# A minibinder against a Flavobacterium SMI1/KNR4 family protein

The target is an SMI1/KNR4 family protein from Flavobacterium.

Target sequence: MKYKFYKEVIEDLVTLGIMPEEKKYQIIFRFGDSGWTPQKAQEIIDGVEKNKTLAADKDPYVWGNEDITVFANKNGVLLIDKMAMRAKQDVEPLELSHQEFYAFMQDFKKFIEENH

Starting binder: MSYKERYARGIGRFIKKNGINPEKFFEAAEITDPELIEAVKELLEILDDGDYSDDDFDDAVRSLRRKMREEEQ

Predicted complex (target, then binder):
């Protein structure tokens, strides 16, 4: 998975975003948002990791913003582009391994730490 | 392939693979399109009738596509 990050400041609004470099992973640009903090990113990472290792339950870890929903359980992570779905665009949900998701979120968290 | 078939395929595979309650999934993902919900449920019902292989999944998606064409007539 290849991507670059960017920061955009308009007046006082800081938006931290992602430019995916591969069409398959295009959906990850939906993580771009205002109001990111390193703690918010870490809470997602922790939630996915905790759900991966708990023995017990049929309910996935769920996180989302207005544009994307993340589901995670012991078998992996599913990304749903809600913006594309509302617009009835032909964008398939993307399944990631836990490692793919962690690598992306750790990189993005580091970017947030340096640019928030 | 329509957006409903692509989303139903990806969603159905994930729900089935993980044993997720479909209604809780739709609520959490904020899925409200009744045609998409029906497509996912139909796919899951086809898969619950028997064995589940990659070929069976591809057949179920093909059956779903055929049914969706009939409903458009």
């Amino acid at each position: 998975m290849k991507y670059k990050f960017y920061k955009e400041v308009i007046e006082d609004l800081v938006t931290l975003g992602i430019m995916p470099e591969e069409k398959k992973y295009q959906i990850i640009f939906r993580f771009g948002d205002s109001g990111w903090t390193p703690q918010k990113a870490q809470e997602i990472i922790d939630g996915v990791e905790k759900n991966k290792t708990l023995a017990a339950d049929k309910d996935p870890y769920v996180w989302g913003n207005e544009d994307i929903t993340v589901f995670a359980n012991k078998n992996g992570v599913l990304l749903i582009d809600k913006m594309a779905m509302r617009a009835k665009q032909d964008v398939e949900p993307l399944e990631l391994s836990h490692q793919e998701f962690y690598a992306f979120m750790q990189d993005f968290k580091k970017f947030i730490e340096e640019n928030h | 392939m329509s957006y409903k078939e692509r989303y139903a395929r990806g969603i159905g595979r994930f729900i089935k693979k993980n044993g997720i309650n479909p209604e809780k999934f739709f609520e959490a993902a904020e899925i409200t399109d009744p045609e998409l919900i029906e497509a996912v449920k139909e796919l899951l019902e086809i898969l619950d009738d028997g064995d589940y292989s990659d070929d069976d999944f591809d057949d179920a998606v093909r059956s779903l596509r055929r049914k969706m064409r009939e409903e458009e007539q």

All structures and binding outcomes here are computer predictions, not measurements.

## Binder helix 1 and the target's acidic loop

In round 1, the binder swaps M1N, Y3Q, F25V and I31M are together predicted to be binding-neutral. Neither the start nor the variant docks convincingly, so there are no contacts to compare. The start remains the running best.

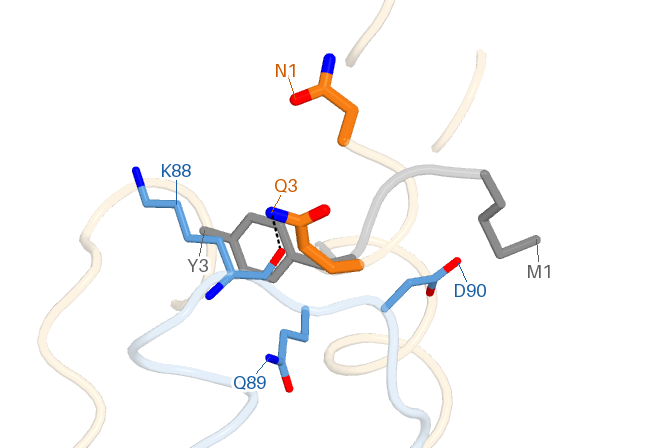
Binder swaps Y3Q and M1N, with old side chains in gray, new ones in orange, and target K88, Q89 and D90 in blue. In every panel, a dashed line is a polar contact in that particular model; the text counts only contacts that most of the models share.

Taken as a set, round 2's Y7H, N18D, G19Q and A28S appear neutral for predicted binding. The binder still has no reliable placement, and the swaps are dropped.

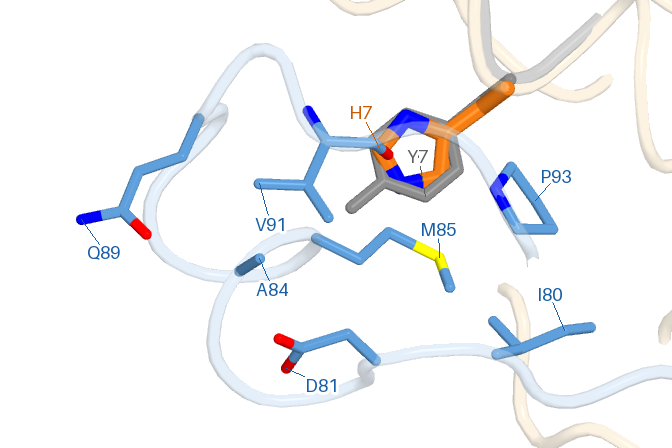
Y7H with target residues including I80, M85, V91 and P93.

Modelling R6S and D48P in round 3 suggests far better binding to the target. The binder now settles into a defined position, where S6 on helix 1 hydrogen-bonds to target D90 and rests against target E92. The binder's P48, in a loop, makes no lasting contact. A small polar side chain may let the helix approach the acidic loop, but proline could also help by restricting the binder's backbone, so the credit cannot be divided. Both swaps carry forward.

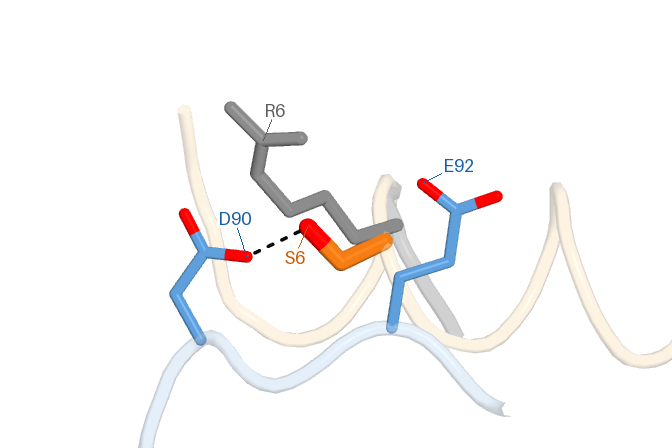
R6S with target D90 and E92.

In terms of predicted binding, round 4's A29H with D33Y is a large step backward from the running best. On helix 2, A29 touches target F71, while histidine also reaches target T69 and I80. Loop residue 33 goes from grazing target K88 to lying against target M85, which binder I31 no longer contacts. The added bulk may disturb a close fit, though either swap could be responsible. Neither is kept.

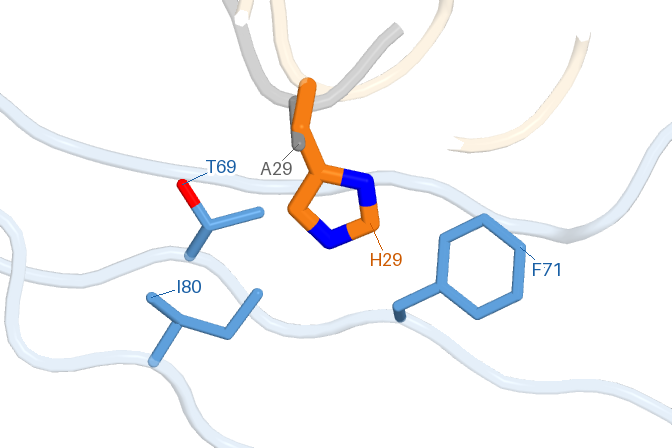
A29H with target T69, F71 and I80.

Round 5's R9Y is a large predicted loss for binding and is discarded. Tyrosine still leans on target E92 from helix 1 but cannot replace arginine's salt bridge, and binder R13 loses its bridge to the same glutamate. New contacts elsewhere, including a bridge from binder E30 to target K82, do not compensate. Positive charge seems to matter here.

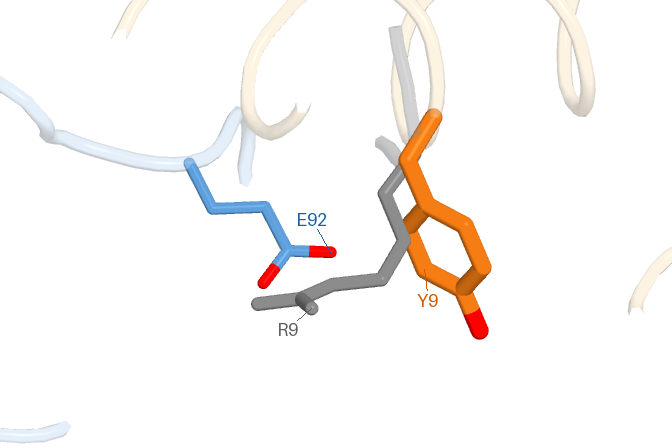
R9Y with target E92.

## Binder helix 2 and the target's strands

Taken on its own in round 6, F25V appears to favor binding in the model. Phenylalanine contacts target F71, L78 and I80, whereas valine keeps only F71. Elsewhere, however, binder K17, I20 and A28 now reach target N75, P60 and V62, respectively. The ring may have been propping the surfaces apart. V25 joins the running best, although the same swap showed no benefit among the edits to round 1's undocked binder.

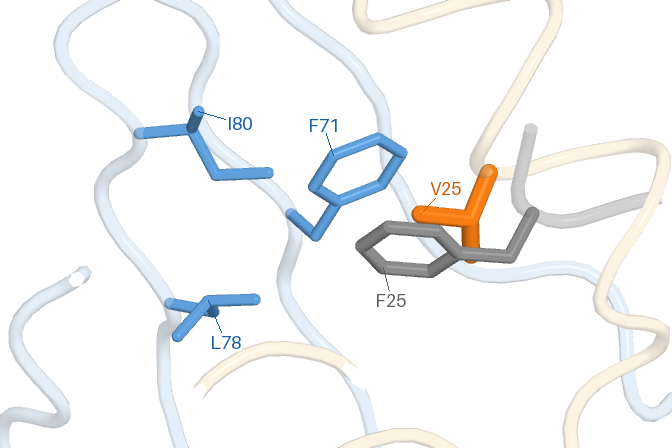
F25V with target F71, L78 and I80.

Modelling round 7's S6L, N18L, V25A and A29G suggests much poorer binding. The leucines remain in contact but give up hydrogen bonds, from position 6 to target D90 and from position 18 to target N75. The shortened residues at 25 and 29 only brush target F71. Lost polar pairing and looser packing are both plausible causes, and the set is dropped.

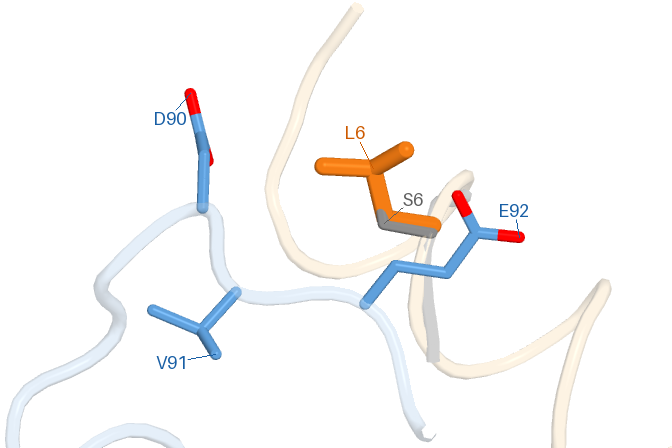
S6L with target D90, V91 and E92.

For predicted binding, round 8's combination of Y3W, S6R, I20V and V25F is a long step back from the running best. Position 3 keeps target K88 but loses D90, and position 20 stays on target P60. The restored R6 trades serine's hydrogen bond for salt bridges to target D90 and E92, while F25 regains target L78 and I80. Those contacts look attractive, but round 6 has already favored valine at 25, and larger side chains may keep the binder from seating well. Nothing carries forward.

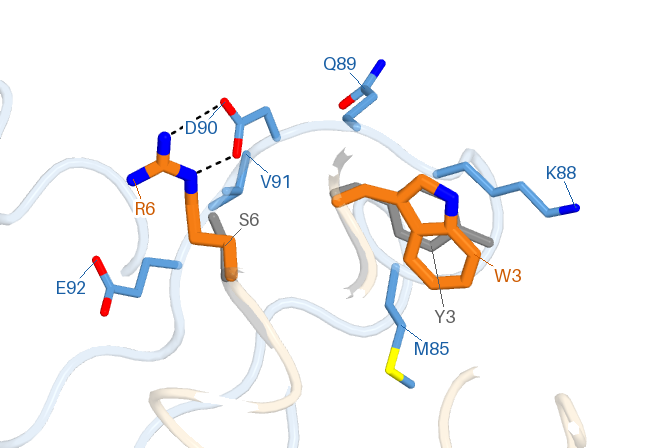
S6R and Y3W with target M85 and the loop from K88 to E92.

V25T, in round 9, is a predicted loss for binding. Threonine has nearly valine's shape and touches the same target residue, F71, so the contacts alone do not explain it. The likely cost is placing a hydroxyl against a nonpolar surface. Valine stays.

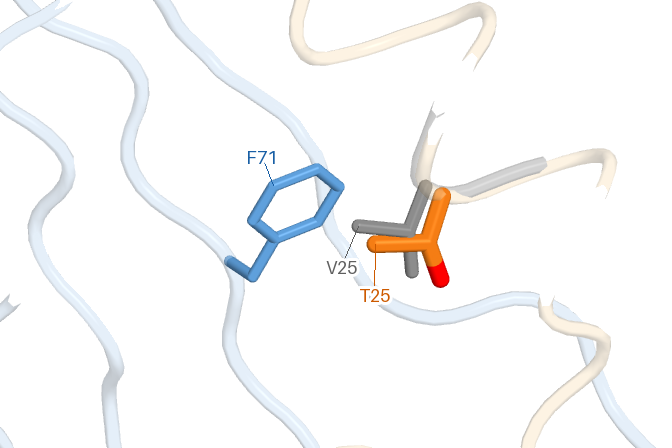
V25T with target F71.

## The patch around target M85

By itself, Y7F in round 10 appears neutral for computed binding. On helix 1, tyrosine hydrogen-bonds to the target backbone at M85, Q89 and V91 and nestles against target M85, V91 and P93. Phenylalanine gives up those bonds, keeps the packing and adds target I80 and A84. The two effects may roughly cancel, and the running best is unchanged.

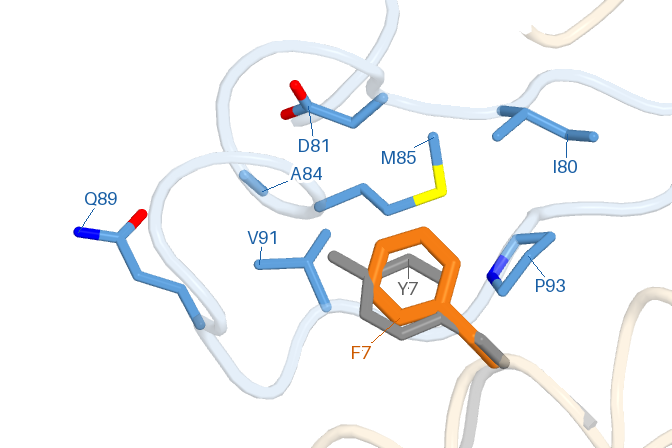
Y7F with target residues including A84, M85, Q89 and V91.

In terms of predicted binding, round 11's Y7F with A28L is an improvement over the running best. F7 makes the same trade as before. On helix 2, leucine retains alanine's contacts with target V62 and F71 and extends to target P60. Since Y7F alone is neutral, the gain points to L28, which probably fills this hydrophobic patch more completely. Both swaps are kept.

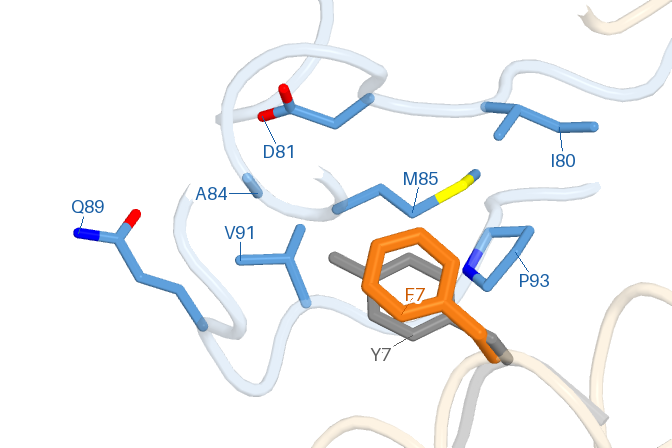
Y7F with target residues including I80, A84, M85 and P93.

## The target's charged edge and its F71 surface

Round 12's pair, R9A and V25A, is a large predicted loss for binding. A9 no longer holds target E92, binder R13 again loses its salt bridge there, and A25 scarcely reaches target F71. Both truncations plausibly contribute, and neither is retained.

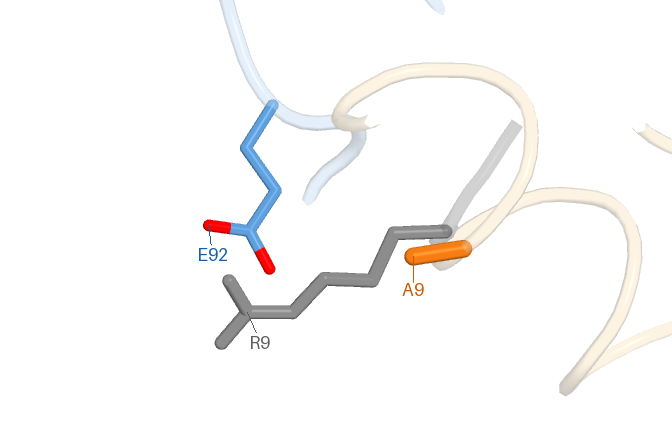
R9A with target E92.

Taken together, R9Y and K67R in round 13 appear to disfavor modelled binding strongly. This time Y9 has no stable contact, and both binder salt bridges to target E92 disappear. Position 67, on helix 4, does not engage the target as either residue. Given round 5, R9Y is the likelier cause. The running best stands.

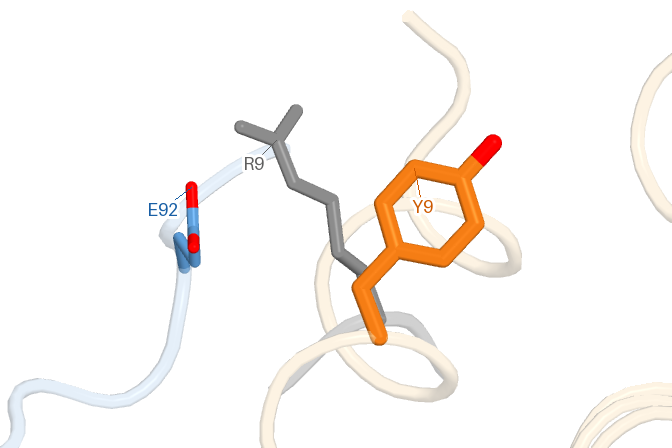
R9Y with target E92.

Modelling S2T, F14Y, L36V and E38K in round 14 suggests better binding. The swapped positions keep their roles: 2 skims target D90, 14 lies on target F71 and L78, 36 touches target M85 from helix 3, and 38 has no steady partner. Elsewhere, binder L28 gains target D59 and binder D33 gains target M85, while F7 exchanges target I80 and V91 for D81. These shifts do not clearly explain the gain or single out a swap. All four carry forward.

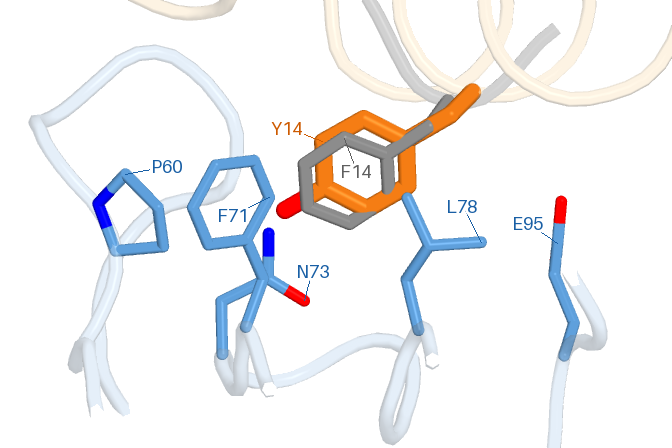
F14Y with target P60, F71, N73, L78 and E95.

For predicted binding, round 15's A29E is a large step backward from the running best. Alanine's methyl group sits against target F71, whereas glutamate finds no lasting contact, and binder N18 loses its hold on target A56 and D57. A long, charged side chain probably fits poorly by this aromatic surface and shifts the binder. Alanine stays.

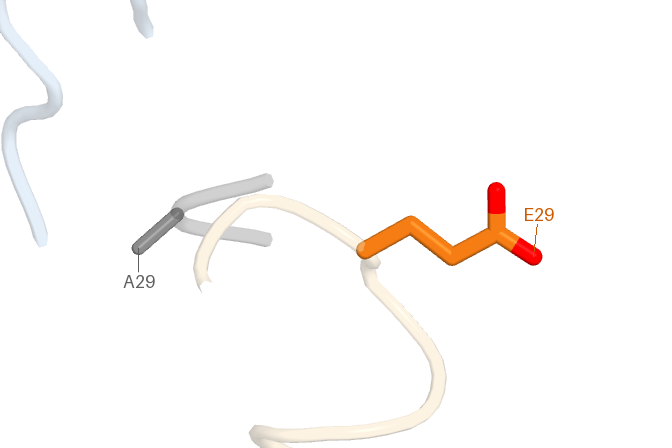
A29E, with the old binder laid onto the new pose and no target residue near enough to draw.

In round 16, the set F7Y, R9E, K17R and A29G is a predicted loss for binding. Y7 adds hydrogen bonds to the target backbone, R17 preserves the salt bridge to target E95, and G29 trades contact with target F71 for a backbone hydrogen bond to target T69. E9, however, puts a negative charge beside target E92, and the bridges from binder positions 9 and 13 are gone. Repulsion is a reasonable suspect, though it is not isolated here. The set is dropped.

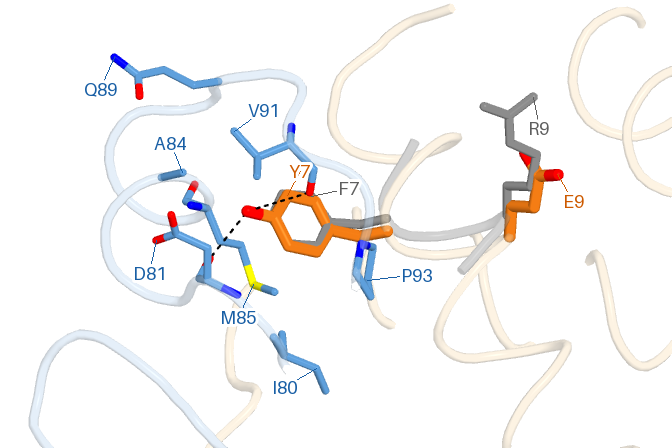
F7Y and R9E with target residues including D81, M85, V91 and P93.

## The whole interface

The best design comes from round 14 and carries S2T, R6S, Y7F, F14Y, F25V, A28L, L36V, E38K and D48P. It has a confidently modelled interface and is predicted to bind far better than the start.

Final binder: MTYKESFARGIGRYIKKNGINPEKVFELAEITDPEVIKAVKELLEILPDGDYSDDDFDDAVRSLRRKMREEEQ

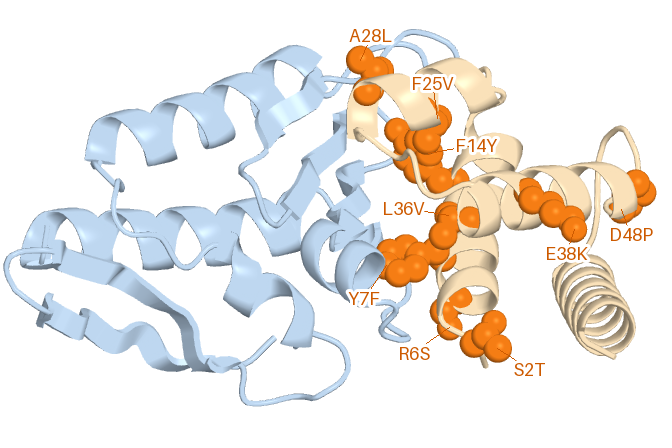
The final complex, with the target pale blue, the binder pale orange and side chains that differ from the start as orange spheres.

Along binder helix 1, the predictions favor side chains that complement the target's acidic residues: a small hydrogen-bonding serine at 6 for target D90, arginines at 9 and 13 for target E92, and a positive residue at 17 for target E95. Position 9 has the strongest support, since every design that replaces its arginine fares worse. Position 7 accepts phenylalanine or tyrosine beside target M85, an aromatic ring at 14 covers target F71 and L78, and N18 hydrogen-bonds to target N73 and N75.

On helix 2, they favor nonpolar side chains sized to the surface around target F71: valine at 25, leucine at 28 and alanine at 29. The clearest things to avoid are losing the positive charge at 9, a bulky ring or a hydroxyl at 25, and glutamate at 29. Alanine at 25 and glycine or histidine at 29 also look unfavorable, although these appear only alongside other swaps.